Editing a minibinder against a Labrys Crp/Fnr regulator

The target is a Crp/Fnr family transcriptional regulator from Labrys.

Target sequence: MDLDLEVKTIRNAPIFTGIDPCKMRLLACMSEQLTFEKGDFLFKVGEIPDAAYVILKGEVEVLAQNGESLIAVGTEGPGCMIGEVAVLCDARRFTSARAHTDISVMRINKDCLLRMMQDNPQFSMSIAKELARRVMQIATQDAHVLTH

Starting binder: LREVIEYFLRMSYKFGKKAYDLLDGGLQDATPEDIKELEEILEEARKAYEIGIKEDPPMKEFYDLLYSTAKLTLDLTKPNFEIVEEEKANN

Predicted complex (target, then binder):
């Protein structure tokens, strides 16, 4: 594996903006690149979270449980982190994530994520800012949908 | 219940907007009053959530997002920033 090429590939993800190149190399070294075929699940609702994922290529469909069925609540593309909320809250997955296309991702295990956040307050601010953006988006987008 | 849901979403948006603006500034301009306001908005959202919204799974998912956002944002404002893993199972 060419670590320098891998670091260059993932550096364009917005969540890593401003992170020191040496820290990016450490992250890439401690992370796992995975591929999934269209239709494969990255994780399912109810599972105990052990990792978050950063999408490198392709799209991932986020699915919420609605009674006995799953409802697609959105898709996420390259540069987005998914699955971090359950890790940060130490809660079971509330959503499922399914490959919408063939995808490649960087899997960041829980311990690595927490260490990166502790050692890099700027990274933690980037995560918090993205989470706040999602809060605003959901709060304005789905008020009437969520009342069904 | 509709009025409670609307209030919860309004408080959640208010929290997200204030948190986003402070974080976008790198927290340099955050004052004790800003932090207190964030905490007050979160408490209002929590009260609305507890009244009856927590029995709705999509709202529980959104509340977990709000809670994670709040915990991380407020922790980042502390002088001794630490990532603390907490169990929710105290309930």
């Amino acid at each position: 594996m060419d670590l320098d090429l891998e670091v260059k590939t993932i550096r364009n993800a917005p969540i890593f903006t401003g992170i020191d190149p040496c820290k990016m190399r450490l992250l890439a070294c401690m992370s796992e690149q995975l591929t999934f075929e269209k239709g494969d699940f990255l994780f399912k609702v109810g599972e105990i979270p052990d990792a978050a994922y950063v999408i490198l290529k392709g799209e991932v469909e986020v699915l919420a449980q609605n009674g006995e069925s799953l409802i697609a609540v959105g898709t996420e593309g390259p540069g987005c982190m998914i699955g971090e909320v359950a890790v940060l809250c130490d809660a079971r997955r509330f959503t499922s994530a399914r490959a919408h296309t063939d995808i490649s991702v960087m899997r960041i295990n829980k311990d690595c994520l927490l260490r990166m956040m502790q050692d890099n307050p700027q990274f933690s601010m980037s995560i918090a800012k993205e989470l706040a953006r999602r809060v605003m988006q959901i709060a304005t987008q789905d008020a009437h949908v969520l009342t069904h | 219940l509709r009025e409670v849901i609307e209030y919860f979403l309004r408080m959640s948006y208010k929290f997200g907007k204030k948190a986003y603006d402070l974080l976008d500034g790198g927290l340099q301009d955050a004052t004790p009053e800003d932090i207190k306001e964030l905490e007050e908005i979160l408490e209002e959202a929590r009260k609305a959530y507890e009244i009856g919204i927590k029995e709705d799974p999509p709202m529980k998912e959104f509340y977990d997002l709000l809670y994670s956002t709040a915990k991380l944002t407020l922790d980042l404002t502390k002088p001794n920033f630490e990532i603390v893993e907490e169990e929710k199972a105290n309930n």

All structures and outcomes here are computed predictions, untested by experiment.

The predicted effect of p.Lys17Met + p.Tyr20Trp + p.Lys60Ile on binding is neutral, judged against the parent, meaning the best design so far. On the binder's first helix, Met17 keeps the contact with target Met136, while Trp20 covers much the same patch as tyrosine, minus target Ala132. Position 60 makes no lasting contact.

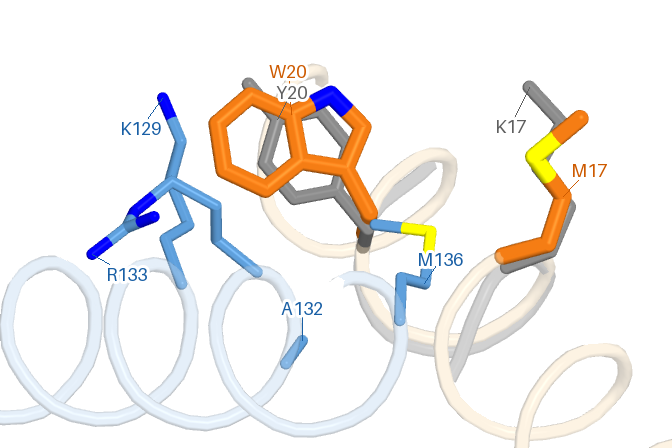
Edits p.Lys17Met + p.Tyr20Trp, with old side chains gray and new ones orange, beside target Lys129, Ala132, Arg133 and Met136 in blue. Throughout, dashed lines are the polar contacts of just the one model drawn; some don't hold up in repeat predictions, and the text doesn't count them.

Scoring p.Glu86Phe suggests unchanged binding. Neither side chain at this third-helix position holds on to the target, so the new ring apparently adds no useful surface.

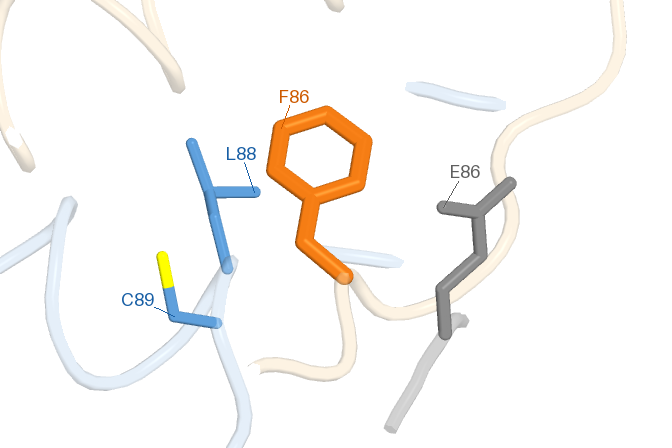
Edit p.Glu86Phe with target Leu88 and Cys89, the parent overlaid on the mutant's pose.

With p.Tyr13Lys, the mutant is predicted to bind as tightly as the parent. The first-helix tyrosine lies against target Met136 and Thr140, whereas lysine hydrogen-bonds to that threonine, perhaps an even trade.

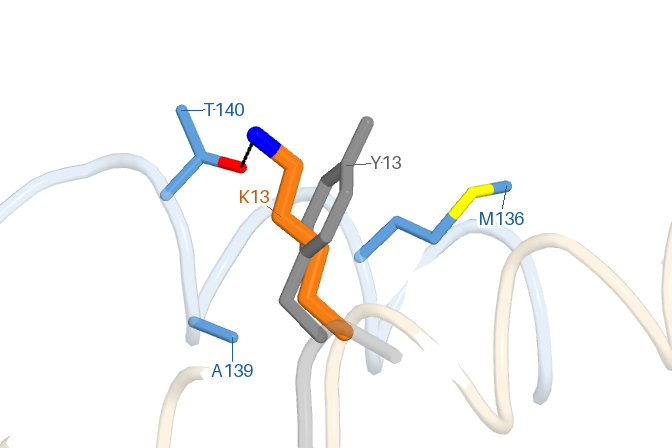
Edit p.Tyr13Lys with target Met136, Ala139 and Thr140.

The modelled effect of p.Lys60Ile alone is neutral. This third-helix residue has no stable partner on the target, whether it is charged or hydrophobic.

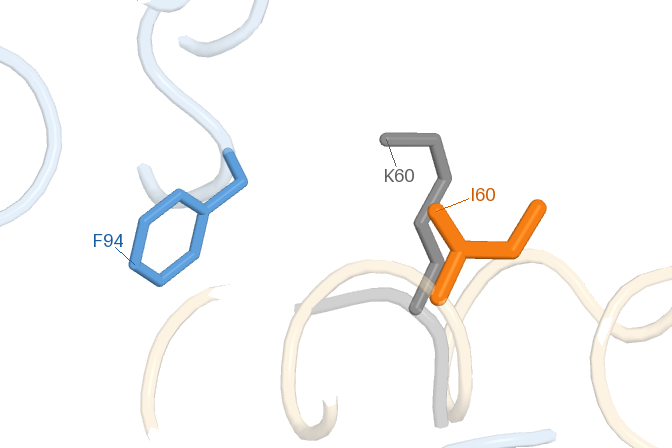
Edit p.Lys60Ile with target Phe94.

Scoring p.Met59Ile + p.Lys60Ile + p.Glu61Lys suggests no change in binding. In the loop, Ile59 only grazes target Leu146, where methionine rests against it. Third-helix Lys61 keeps target Phe94 but loses Thr95. Tolerating this charge reversal hints that the binder needs no acid at position 61.

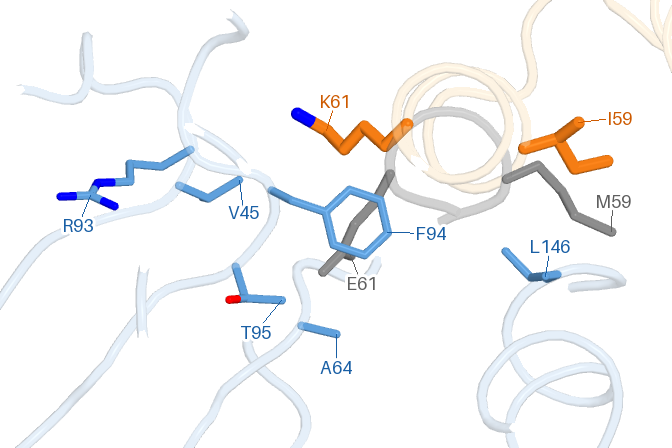
Edits p.Met59Ile + p.Glu61Lys with target Phe94, Thr95 and Leu146.

The mutant p.Arg2Ser + p.Tyr20Leu + p.Glu61Ile is expected to bind about as tightly as the parent. Ser2 gives up a faint touch on target Thr147, and Ile61 retains target Phe94. Leu20 still meets target Lys129, Arg133 and Met136, whose long carbon chains seem to accept an aliphatic partner as well as a ring.

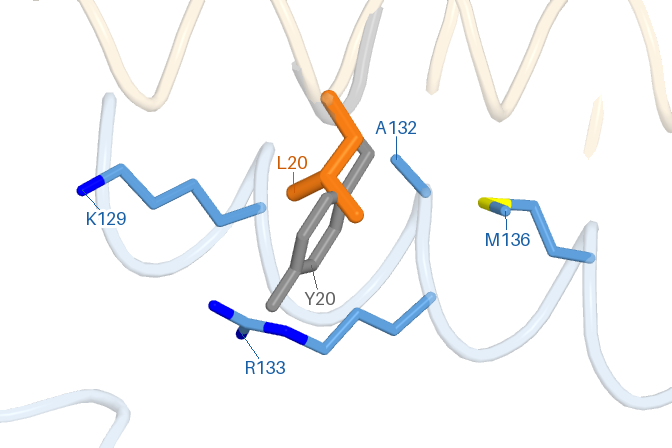
Edit p.Tyr20Leu with target Lys129, Ala132, Arg133 and Met136.

The effect of p.Tyr13Lys + p.Gly16Ala + p.Lys60Ala is a reduction in predicted binding. On the first helix, Ala16 presses into target Ala132, Val135 and Met136, which glycine only brushes, but Lys13 has neither tyrosine's packing nor its earlier hydrogen bond. Ala60 makes no contact. Since Lys13 alone is tolerated, the cost may lie in the combination.

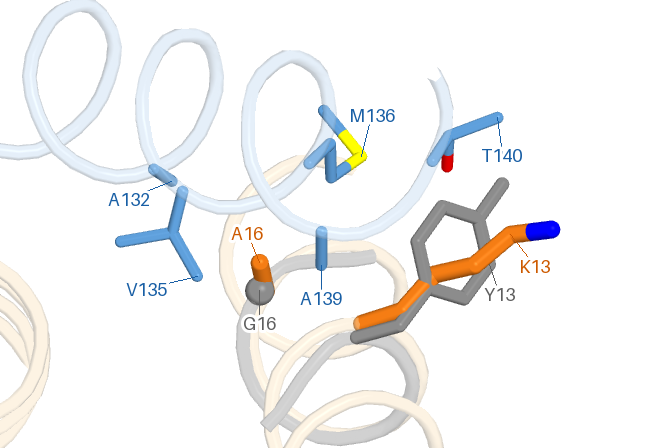
Edits p.Tyr13Lys + p.Gly16Ala with target Ala132, Val135, Met136 and Thr140.

Scoring p.Ser12Tyr + p.Glu61Ser + p.Glu85Gln suggests far better binding, and this mutant becomes the parent. Where Glu61 leans on target Phe94 and Thr95, the small Ser61 hydrogen-bonds to the backbone of target Gln65 and Phe94. Third-helix Gln85 removes a negative charge near target Asp90, and first-helix Tyr12 skims target Val135 and Ala139.

The pose also shifts: binder Pro58 gains a backbone hydrogen bond with target Gly67, and binder Met59 meets target Asn66. New hydrogen bonds and reduced repulsion are plausible causes, but no single edit can take the credit.

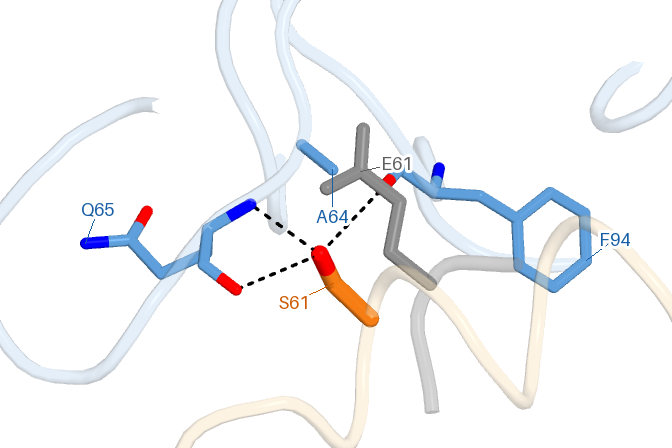
Edit p.Glu61Ser with target Ala64, Gln65 and Phe94, the earlier binder overlaid on the mutant's pose.

With p.Leu65Tyr, the result is a tighter predicted binder, and it becomes the parent. In the shifted pose, this third-helix leucine contacts target Phe94, Thr95 and Ile138. Tyrosine keeps these, reaches target Val85 and hydrogen-bonds to Arg134. A ring tipped with a hydroxyl seems well suited to a hydrophobic pocket with a polar edge.

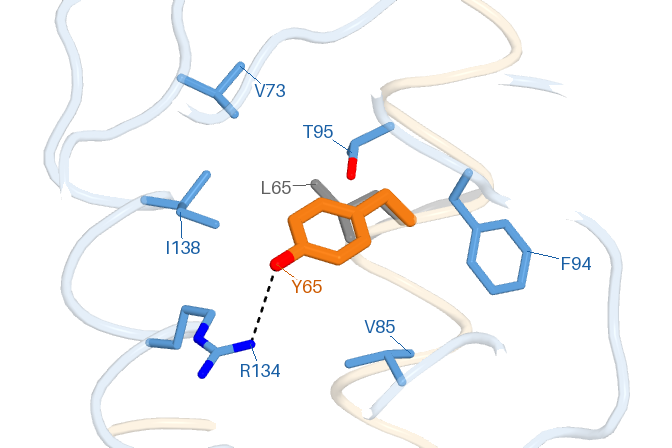
Edit p.Leu65Tyr with target Val85, Phe94, Thr95, Arg134 and Ile138.

The computed effect of p.Asp24Glu + p.Asp64Lys + p.Thr73Ile on binding is neutral. Glu24 preserves the first helix's salt bridge to target Lys129, and Lys64 still rests on target Phe94. Third-helix Ile73 adds target Leu131, a gain possibly offset by binder Ser61 letting go of target Gln65.

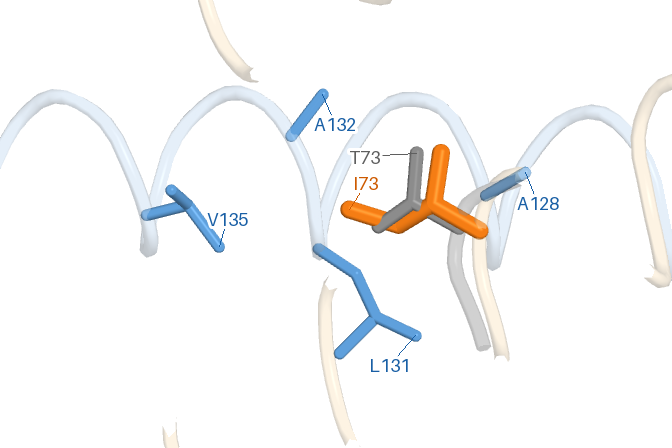
Edit p.Thr73Ile with target Ala128, Leu131, Ala132 and Val135.

Scoring p.Pro58Asp suggests unchanged binding. This loop residue bonds to target Gly67 through its backbone both before and after, which may be why the side chain matters little.

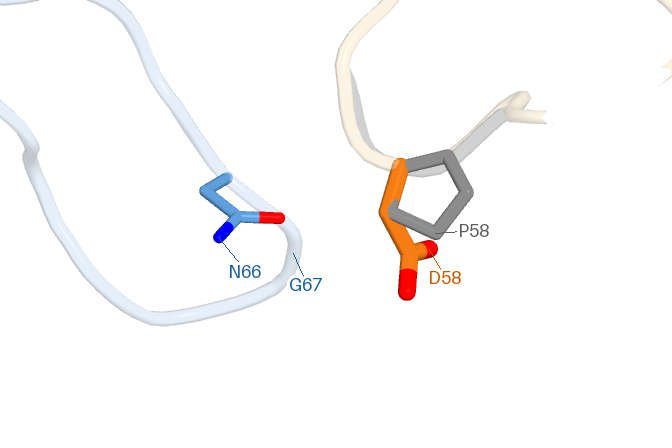
Edit p.Pro58Asp with target Asn66 and Gly67.

The mutant p.Gly26Phe + p.Pro58Tyr + p.Thr69Ile is predicted to bind more loosely than the parent. In the loops, Phe26 settles against target Gln122 and Met125, and Tyr58 keeps the backbone bond. Third-helix Ile69 adds contact with target Arg134. However, binder Ser61 and Asp64 both lose their hold on target Phe94, so the added bulk may disturb the fit elsewhere.

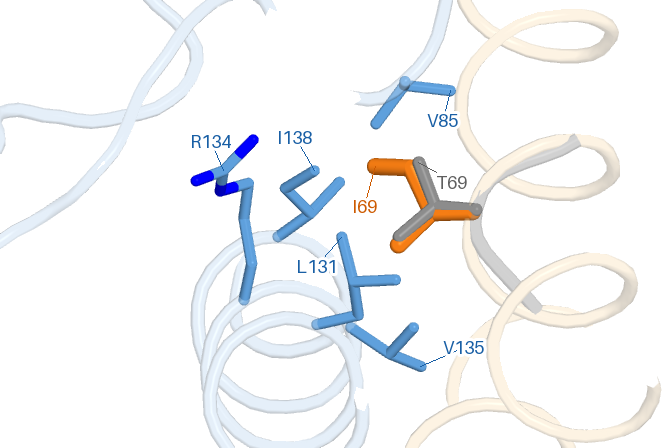
Edit p.Thr69Ile with target Val85, Leu131, Arg134 and Val135.

The predicted effect of p.Tyr12Ser + p.Gly16Ala + p.Asn80Leu is neutral. Ser12 has less contact with target Val135, while Ala16 gains some. On the third helix, Leu80 trades a hydrogen bond to target Ser124 for packing against that residue and Pro121. Binder Tyr12 looks dispensable, at least in this company.

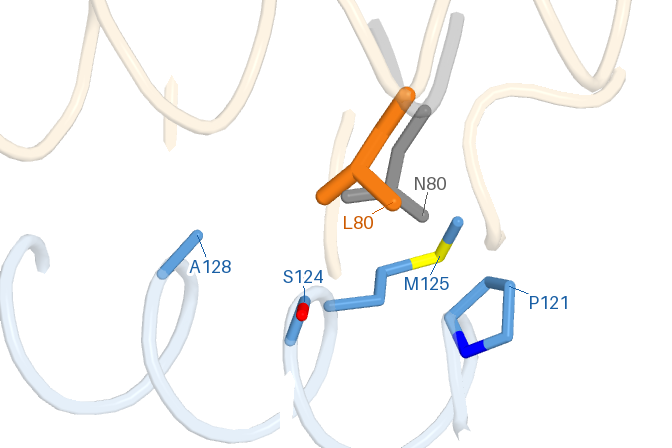
Edit p.Asn80Leu with target Pro121, Ser124 and Met125.

Scoring p.Gly16Ala alone suggests no change in binding. The added methyl group fits against target Val135 and Met136, so this parent has room for it but gains nothing evident.

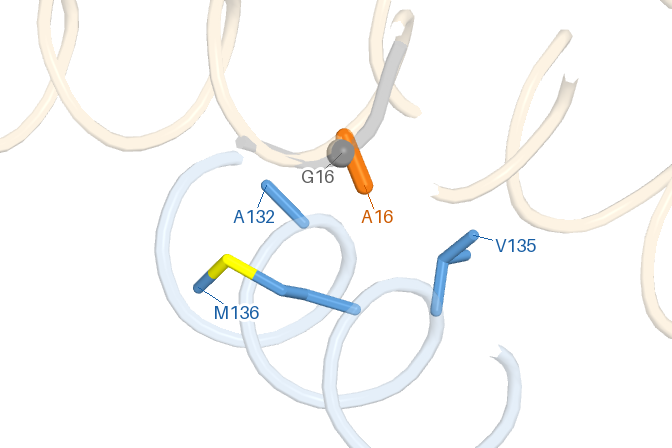
Edit p.Gly16Ala with target Ala132, Val135 and Met136.

With p.Leu23Tyr, modelled binding is as tight as the parent's. This first-helix position keeps target Ala128 and Lys129 and adds Met125, while binder Leu76 loses target Ile127. The changes may cancel.

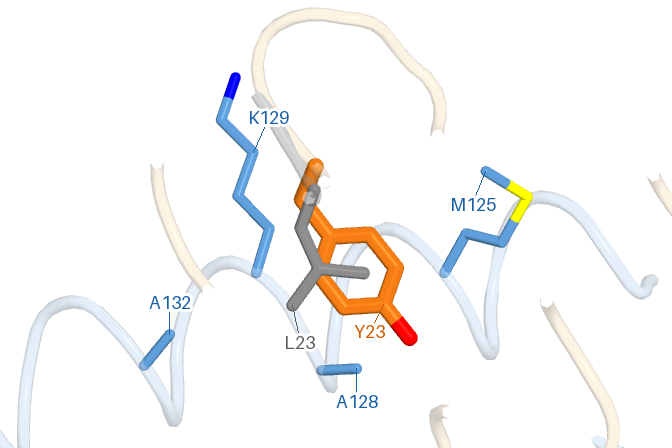
Edit p.Leu23Tyr with target Met125, Ala128 and Lys129.

The effect of p.Phe62Val + p.Ser68Met + p.Thr69Arg, all on the third helix, is a drop in predicted binding. Val62 meets only target Ala64, giving up the ring's contacts with Val73, Ile138 and Leu146. Met68 adds target Cys89. Arg69 forms a salt bridge with target Glu84 but sits near the like-charged Arg134, and binder Tyr65 loses target Val85 and Phe94. Lost packing and repulsion could both contribute.

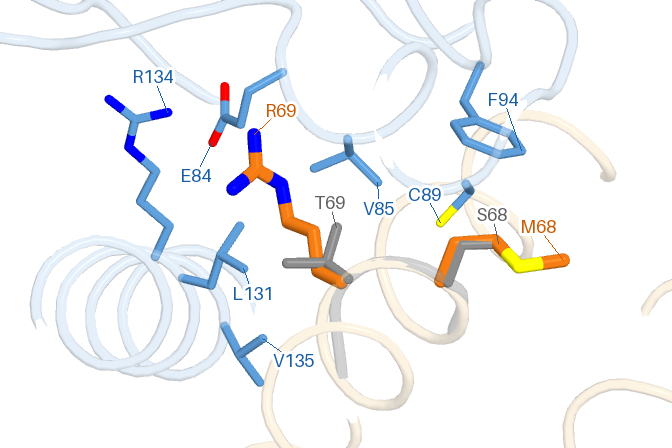
Edits p.Ser68Met + p.Thr69Arg with target Glu84, Cys89, Phe94 and Arg134.

Scoring p.Arg2Phe suggests unchanged binding. Phenylalanine keeps target His144 and adds Ala143, but this tip of the binder's first helix may be too peripheral to matter.

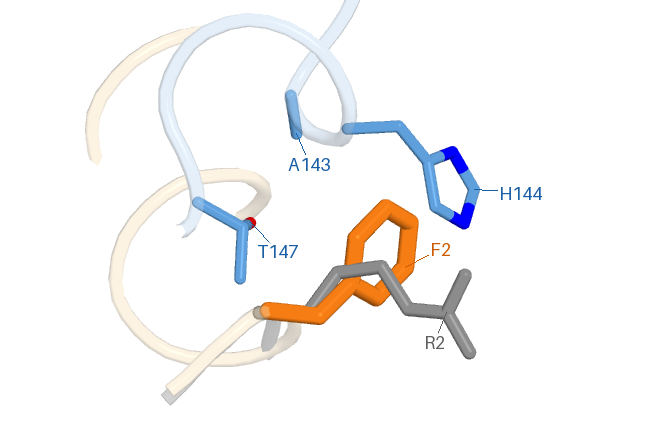
Edit p.Arg2Phe with target Ala143, His144 and Thr147.

The mutant p.Leu23Glu + p.Tyr65Phe + p.Leu72Tyr is predicted to bind far more loosely than the parent. It has no reliable pose, so new contacts cannot explain the result. Judging from the parent, Glu23 puts a charge at a packing position, Phe65 lacks the hydroxyl that bonds to target Arg134, and Tyr72 may overfill the third-helix leucine's site among target Val85, Leu88, Cys89 and Leu131.

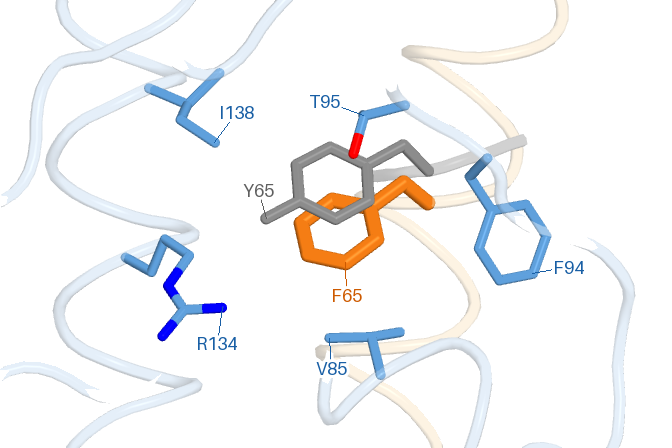
Edit p.Tyr65Phe with target Val85, Phe94 and Arg134, the mutant overlaid on the parent's pose.

The computed effect of p.Leu66Tyr on binding is neutral. Either third-helix side chain lies against target Val135 and Ile138. Binder Phe8 and Leu9 gain contact with that isoleucine while binder Tyr65 loses it, suggesting that packing is merely redistributed.

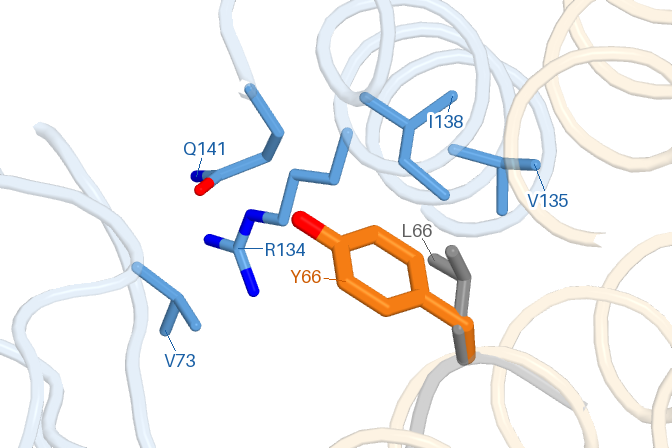
Edit p.Leu66Tyr with target Val135, Ile138 and Gln141.

The best design overall carries p.Ser12Tyr + p.Glu61Ser + p.Leu65Tyr + p.Glu85Gln. It is predicted to bind far better than the start, with a confidently modelled interface.

Final binder: LREVIEYFLRMYYKFGKKAYDLLDGGLQDATPEDIKELEEILEEARKAYEIGIKEDPPMKSFYDYLYSTAKLTLDLTKPNFEIVQEEKANN

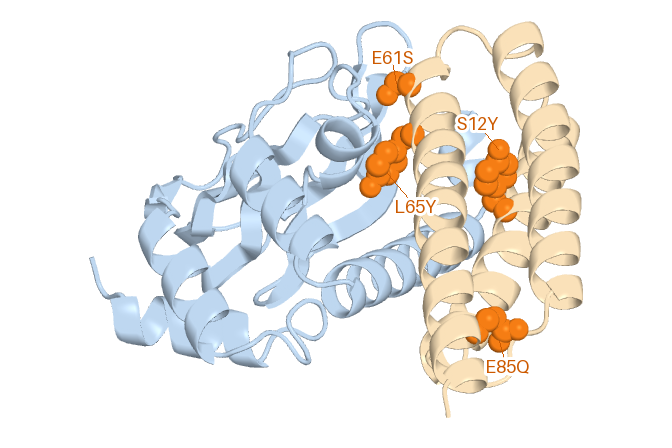
The final complex, with the target pale blue, the binder pale orange and side chains that differ from the start as orange spheres.

The predictions favor a binder that lays two helices along the target helix running through Met125 to Leu146. Binder Leu9, Tyr20, Leu23, Phe62, Leu66, Leu72 and Leu76 supply hydrophobic packing, and an acid at binder position 24 pairs with target Lys129. The clearest single preference is tyrosine over leucine at binder position 65, where it both packs and hydrogen-bonds to target Arg134. A small polar residue at binder position 61 and an uncharged one at 85 are favored as part of a group, along with a loop backbone that meets target Gly67.

Binder positions 2, 58, 60 and 86 tolerate change, and extra bulk at 16, 23 or 66 brings no predicted gain by itself. The warnings all come from combined edits: avoid shrinking binder Phe62, placing a larger or positive residue at 69, pairing Lys13 with Ala16 and Ala60, or combining a charge at 23 with a ring at 72 and the loss of the Tyr65 hydroxyl.